Client: My target is a DUF7674 domain-containing protein from Gemmatimonadota, possibly just one domain of it.

Target: MSSFLESTLLSSCPDLRESWQAHRRSFGPGEEPDDQMLLDAVRRHVLGLLAAGRAAEFSRFARALERLIGEADPILYDLLREGLLRPLARDVREAGVEPSCVAPYLGARTSLAWPKEP

Starting 65-residue minibinder: SKESEEKALAEMFQNAPELVAQNPESEKALKQIRKEAKEMGLSHDDIFEVILYLYALLKEREKQQ

In silico complex, binder last:
């Protein structure tokens, strides 16, 4: 588990942090969640924010995401793009969330990394 | 199948309150329900959902003690 990834995302999603720590405690000795499990939990949480119209909280996440993308090496960048952005964009589209609920909050680097629309 | 996954998830939600009652130590309850969810073949997302529910039950128990 990347501690930079986890700390950055969870600090931007404080309501998720407590639930995520409970998830960590469910693992046995010598077991840990992987990065993709964290990204899946963040994606689910963020989709919920969007569905509930909690724009300020989504904006806080988007700022943290922009920092992550800007500081990412190629391995982390691919993980964020393929493990978070692509599935999130799919979920947003499938949930019928309007683009105006998402696009204005994305930073420049996040916008470039976001899956291209058809 | 989607129906099989939904049935397994529903079963885990049904089992959670008794699992809490059987495990006075919260950490043991968390570990036990994750083990059972894995044995049922739940996806990582569904396991997280089950953990969230169990955690809410544990928090409620703590308030009542």
């Amino acid at each position: 588990m990347s501690s930079f990834l986890e700390s950055t995302l969870l600090s931007s999603c404080p309501d998720l942090r407590e639930s995520w720590q409970a998830h960590r405690r469910s693992f046995g000795p010598g077991e840990e969640p992987d990065d993709q499990m964290l990204l899946d939990a963040v994606r689910r949480h963020v989709l919920g924010l969007l569905a509930a119209g909690r724009a300020a909280e989504f904006s806080r996440f988007a700022r943290a995401l922009e920092r992550l993308i800007g500081e990412a090496d190629p391995i982390l960048y691919d993980l964020l793009r393929e493990g978070l952005l692509r599935p999130l964009a799919r979920d947003v589209r499938e949930a019928g969330v309007e683009p105006s609920c998402v696009a204005p909050y994305l930073g420049a680097r996040t916008s470039l990394a976001w899956p291209k629309e058809p | 199948s989607k129906e099989s996954e939904e049935k397994a998830l529903a079963e885990m939600f049904q089992n959670a309150p008794e699992l809490v009652a059987q495990n006075p130590e919260s950490e043991k309850a968390l570990k036990q329900i994750r083990k059972e969810a894995k044995e049922m073949g739940l996806s990582h997302d569904d396991i997280f959902e089950v953990i969230l529910y169990l955690y809410a039950l544990l928090k409620e128990r703590e308030k009542q003690q």

What is the site like?

Consultant: It is mostly helical, spanning target residues Leu16 to Gly28 and Met37 to Arg44, with a mix of charged and uncharged side chains. Every structure and outcome here is computed, not measured.

Client: In the first round, binder Leu30 and Arg34 touch target Ser26, Arg34 also meets Phe27 and Glu31, and binder Leu52 touches Ser19. Does Leu30Met+Arg34Asp+Leu52Phe leave binding intact?

Consultant: No, it impairs predicted binding, and no reliable pose emerges. Aspartate may repel target Glu31, but the edits cannot be separated.

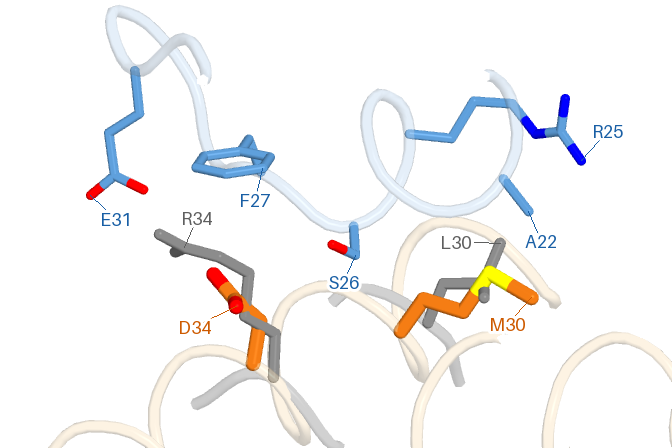
Arg34Asp and Leu30Met, overlaid on the earlier pose near target Ser26, Phe27 and Glu31, with old side chains gray, new ones orange and target residues blue. Here and below, any dashes link polar atoms that lie close in one sampled model; a bond that most other predictions lack is treated as absent in the text.

Client: Binder Leu30 and Ile51 rest on target Ser26, Ile51 also on His23. Does Leu30Pro+Ile51Tyr make the binder stickier?

Consultant: No, less sticky in the prediction, with its placement uncertain. Proline may disrupt helix 2, or tyrosine may be too bulky.

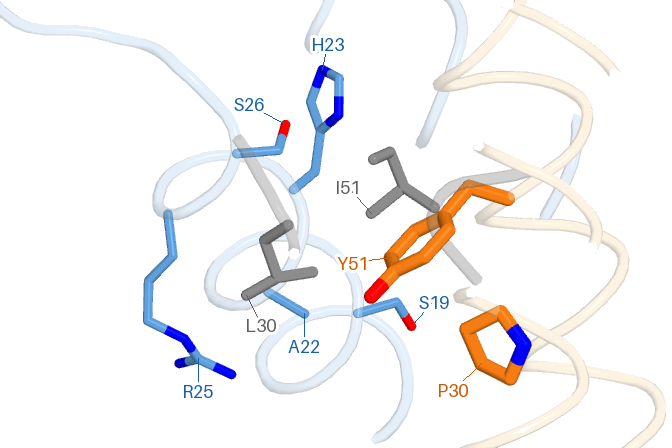
Ile51Tyr and Leu30Pro near target His23 and Ser26.

Client: Binder Asn15 has no steady contact, while Tyr55 hydrogen-bonds to target Glu18 and packs against it and Ala22. Is binding better with Asn15Val+Tyr55His?

Consultant: Yes, predicted binding is far better, and this becomes the best design so far. His55 keeps the packing without the hydrogen bond, Val15 stays off the interface, and binder Lys31 gains a hydrogen bond to target Phe27's backbone. The smaller ring may fit better, though either edit could be responsible.

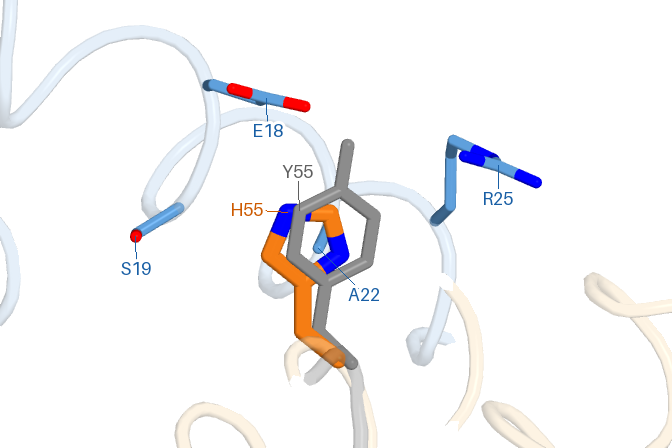
Tyr55His beside target Glu18 and Ala22.

Client: Binder Glu27 now only grazes target Arg25. Would Glu27Asp be a step backward?

Consultant: No, a predicted step forward, and we keep it. Asp27 packs against Arg25 and forms a salt bridge, although Lys31's new bond disappears. The shorter side chain probably positions the charge better.

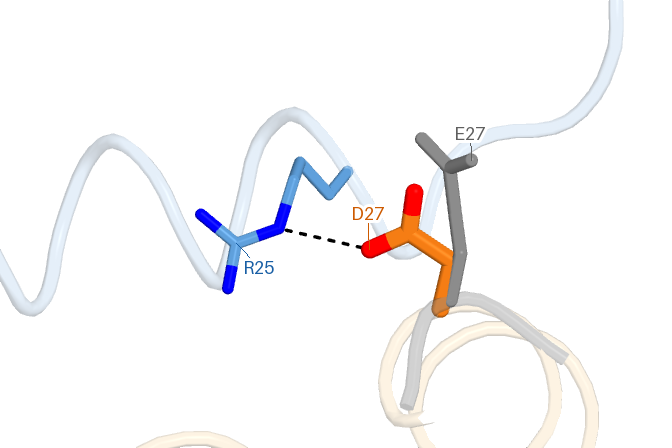
Glu27Asp beside target Arg25.

Client: Binder Ile51 lies against target Ala22, His23 and Ser26. How would Ile51Val change engagement?

Consultant: It leaves modelled engagement about unchanged, so Ile51 stays. Valine loses Ala22 but holds the others, which apparently suffices here.

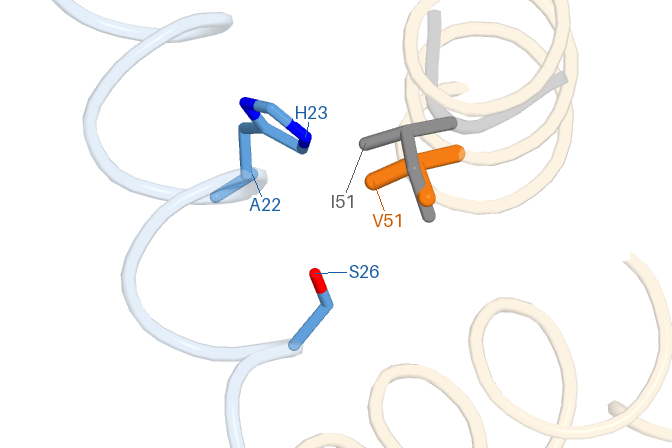
Ile51Val near target Ala22, His23 and Ser26.

Client: Binder Ala37 makes no lasting contact. Does Ala37Ser+Ile51Val leave binding intact?

Consultant: Yes, essentially untouched in the prediction, so neither is kept. Ser37 stays clear and Val51 again loses Ala22. Binder Arg34 and Lys38 gain salt bridges to target Glu31, and His44 meets target Asp40, without net benefit.

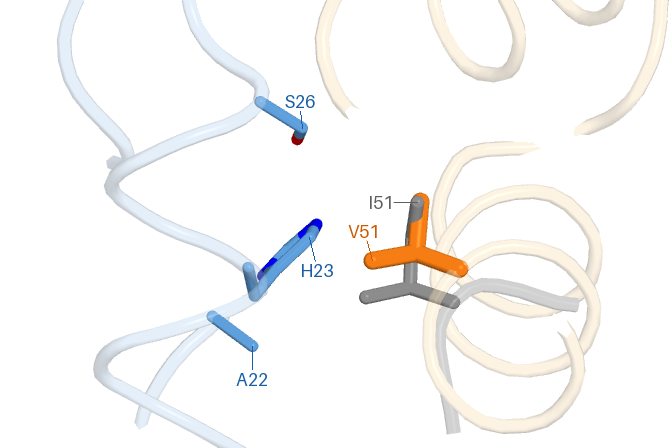
Ile51Val from the paired edit, near target Ala22, His23 and Ser26.

Client: Binder Phe48 nestles among target Leu16, Trp20, His23 and Ala41. Does Phe48Leu make it stickier?

Consultant: No, it is predicted to be far less sticky, with no dependable pose. Leucine is hydrophobic too, but probably cannot fill this pocket as the broad, flat ring does.

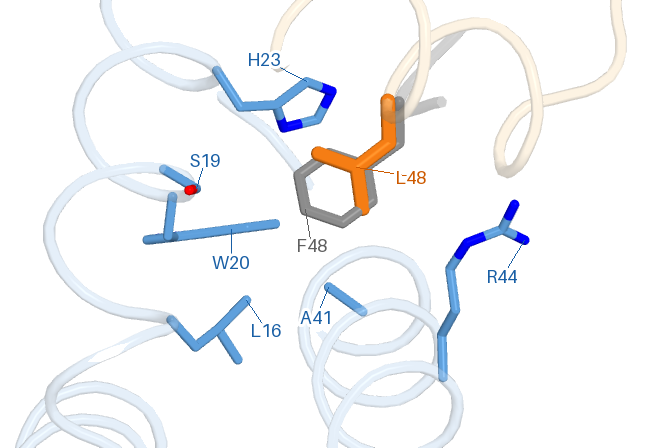
Phe48Leu among target Leu16, Trp20, His23 and Ala41.

Client: Binder Lys31 hydrogen-bonds to target Arg25's backbone and touches Ser26. Is binding better with Lys31Thr?

Consultant: No, computed binding is worse. Thr31 keeps Ser26 but seems too short for the backbone bond. A new salt bridge from binder Asp45 to target Arg44 does not compensate.

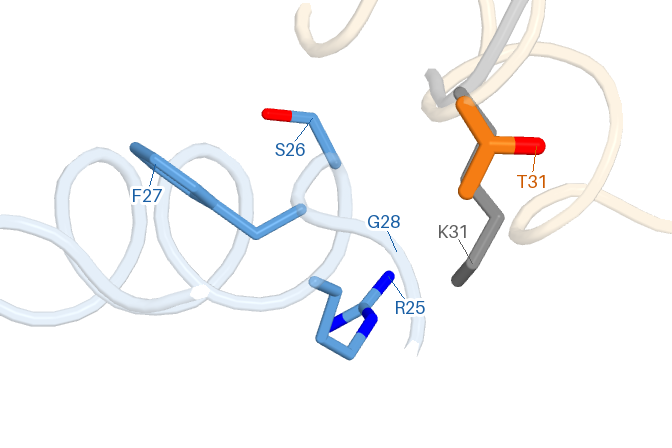
Lys31Thr near target Arg25 and Ser26.

Client: Besides Lys31 and its backbone bond, binder Asp45 sits near target Asp40, and Glu49 salt-bridges target Arg44. Would Lys31Tyr+Asp45Pro+Glu49Arg be a step backward?

Consultant: Yes, predicted binding worsens sharply, and the pose is unresolved. Losing lysine, putting proline in helix 3 and setting arginine against arginine could each contribute.

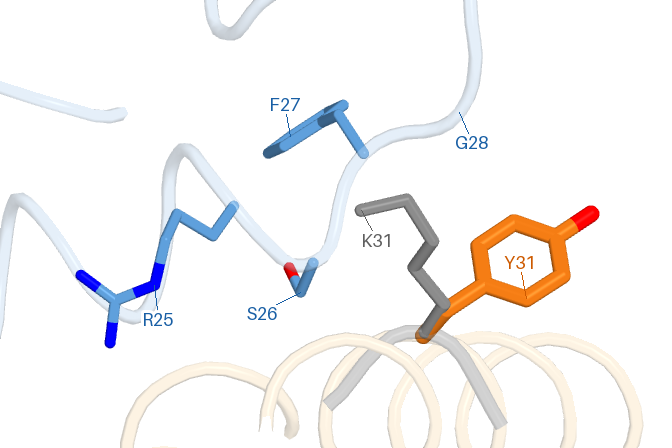
Lys31Tyr near target Arg25 and Ser26.

Client: Binder Lys7, in helix 1, has no stable target contact. How would Lys7Arg change engagement?

Consultant: It leaves predicted engagement much the same and is not kept. Arginine preserves the charge and also stays off the interface.

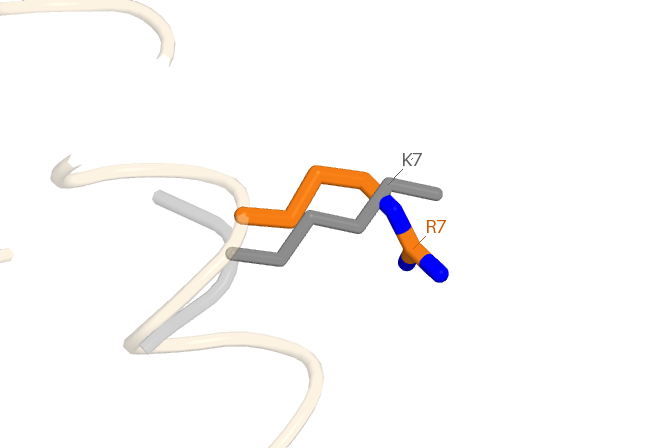
Lys7Arg, with no target residue near enough to draw.

Client: Binder Asp27 pairs with target Arg25, Asp45 neighbors target Asp40, and Leu52 touches target Ser19. Does Asp27Glu+Asp45Ser+Leu52Trp leave binding intact?

Consultant: No, it badly impairs modelled binding. Glu27 loses the salt bridge, Ser45 only brushes target Arg44, and Trp52 adds target Leu16 while binder Ile51 loses Ala22. Undoing Glu27Asp probably hurts, and tryptophan may shift the helix.

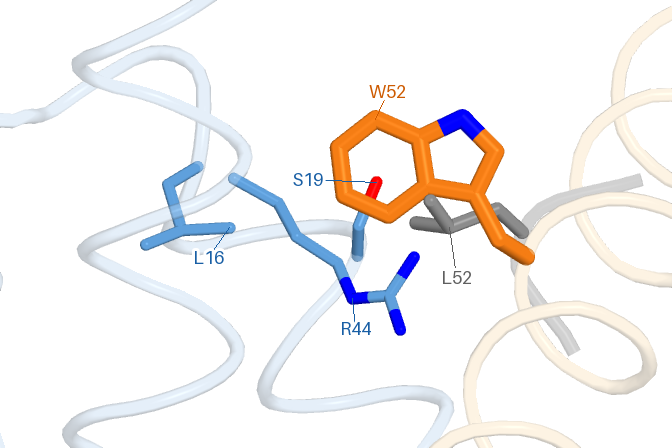
Leu52Trp near target Leu16, Ser19 and Arg44.

Client: Binder Phe48 fills its pocket, and Leu52 rests on target Ser19. Does Phe48His+Leu52Glu make it stickier?

Consultant: No, less sticky by prediction. His48 loses target Leu16 but hydrogen-bonds to Arg44. Glu52 bonds to Ser19 and salt-bridges Arg44, which binder Glu49 stops doing, while His55 bonds to target Glu18. Polar groups must shed water to bind, so the new bonds may not repay the lost hydrophobic packing.

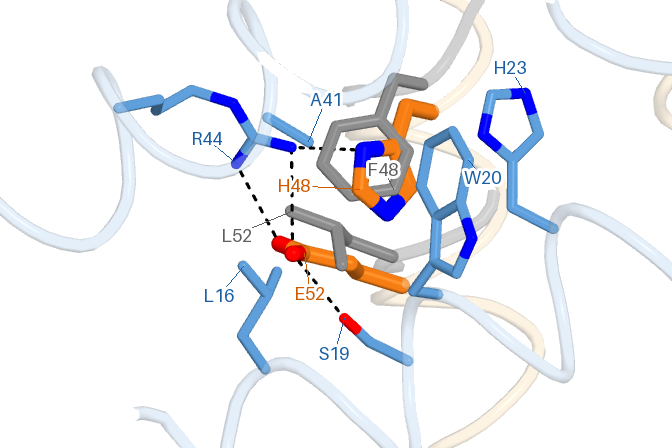
Phe48His and Leu52Glu near target Leu16, Ser19, His23 and Arg44.

Client: Binder Leu30 now covers target Ala22, Arg25 and Ser26, Asp45 is near target Asp40, and Leu52 touches Ser19. Is binding better with Leu30Asp+Asp45Glu+Leu52Ala?

Consultant: No, predicted binding is far worse, with no trustworthy pose. Removing both leucines plausibly strips away packing, while Glu45 retains the negative charge.

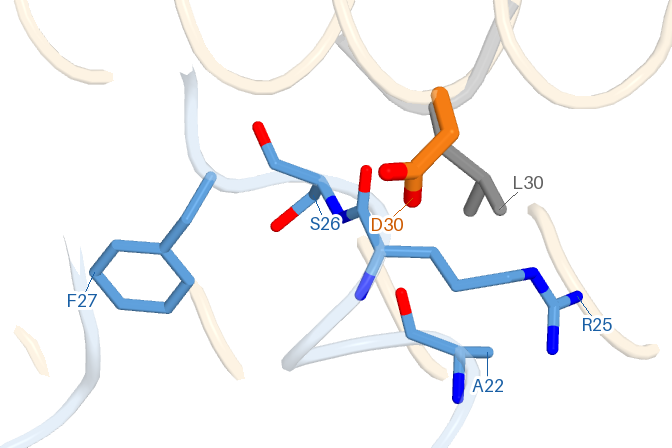
Leu30Asp, overlaid on the earlier pose near target Ala22, Arg25 and Ser26.

Client: Binder Asp27 bridges to target Arg25, and His55 contacts target Glu18 and Ala22. Would Asp27Ala+His55Asn be a step backward?

Consultant: Yes, computed binding worsens greatly. Ala27 hardly reaches Arg25, and Asn55 keeps only Ala22. Binder Lys59 stops packing against Glu18, though Lys31 gains target Phe27. The lost salt bridge is a likely cause, but is not isolated.

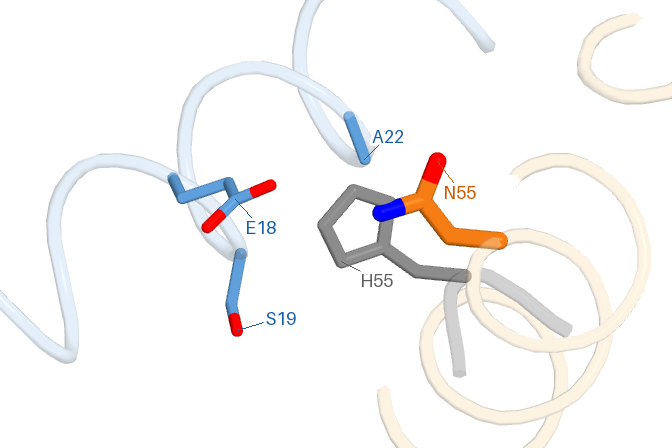
His55Asn near target Glu18 and Ala22.

Client: Binder Asp45 still faces target Asp40, His55 touches Glu18 and Ala22, and Lys59 salt-bridges Glu18. How would Asp45Gln+His55Asn+Lys59His change engagement?

Consultant: It strengthens predicted engagement, giving a new best design so far. Gln45 packs against and hydrogen-bonds to Asp40, while Asn55 and His59 both hydrogen-bond to Glu18. Replacing repulsion with a bond plausibly helps, though the edits share the credit. Asn55 is evidently acceptable in this company.

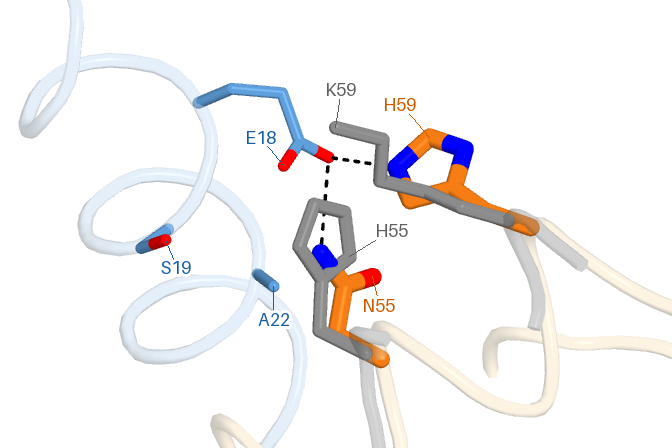
His55Asn and Lys59His near target Glu18 and Ala22.

Client: Binder Asp27 pairs with target Arg25, His44 touches target Met37 and bonds to Asp40, and Ile51 contacts Ala22, His23 and Ser26. Does Asp27Arg+His44Asn+Ile51Leu leave binding intact?

Consultant: No, it severely impairs predicted binding, leaving the pose in doubt. Arg27 could repel Arg25, and the other edits may disturb packing.

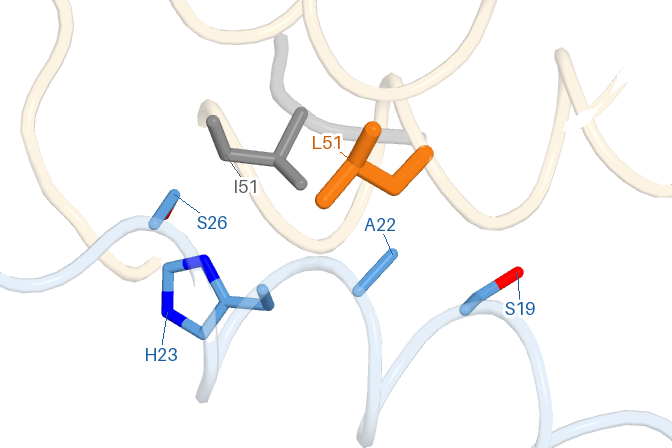
Ile51Leu near target Ala22, His23 and Ser26.

Client: Binder Ile51 has those same partners, and Lys63 has no steady one. Does Ile51Val+Lys63Ala make it stickier?

Consultant: No, less sticky as modelled. Ala63 stays clear, Val51 loses target Ala22, and binder Gln45 loses its Asp40 bond, although Arg34 and Lys38 bridge to target Glu31. Valine was tolerated earlier, so Lys63Ala or the changed background may matter; the contacts do not settle it.

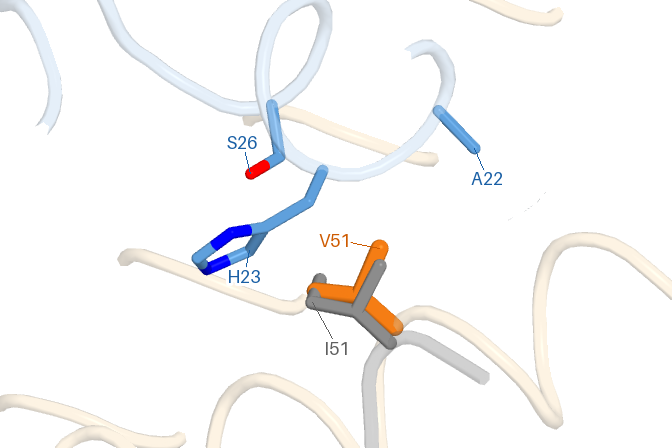
Ile51Val, made alongside Lys63Ala, near target Ala22, His23 and Ser26.

Client: Which design is best overall?

Consultant: The one carrying Asn15Val+Glu27Asp+Asp45Gln+Tyr55Asn+Lys59His. It is predicted to bind far better than the start, with a confidently modelled interface.

Final sequence: SKESEEKALAEMFQVAPELVAQNPESDKALKQIRKEAKEMGLSHQDIFEVILYLNALLHEREKQQ

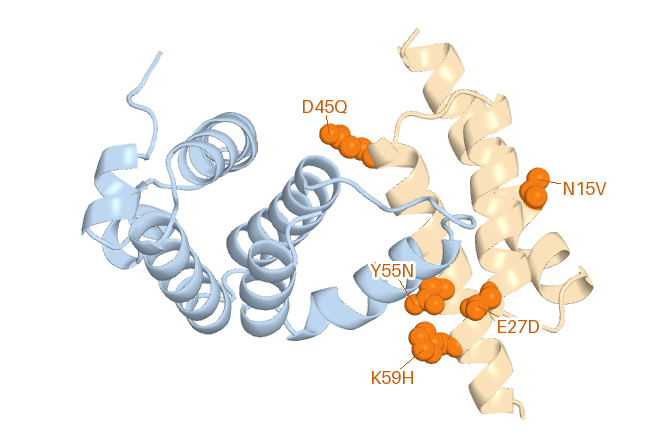
The final complex, with target pale blue, binder pale orange and side chains that differ from the start as orange spheres.

Client: What does this target want from a binder?

Consultant: The predictions favor an interface carried by binder helices 2 and 3. Single edits give the firmest evidence: phenylalanine at 48 against target His23 and Ala41, a short acid at 27 for target Arg25, and lysine at 31 reaching that residue's backbone.

Combined edits more tentatively favor leucines at 30 and 52, glutamate at 49 for target Arg44, histidine at 44 and glutamine at 45 for target Asp40, and hydrogen-bonding side chains at 55 and 59 for target Glu18. Position 51 suits isoleucine, or sometimes valine.

The predictions argue against shrinking Phe48, trading hydrophobic packing for polar groups, facing like charges and placing proline in the contact helices. Extra contacts alone do not ensure stronger predicted binding.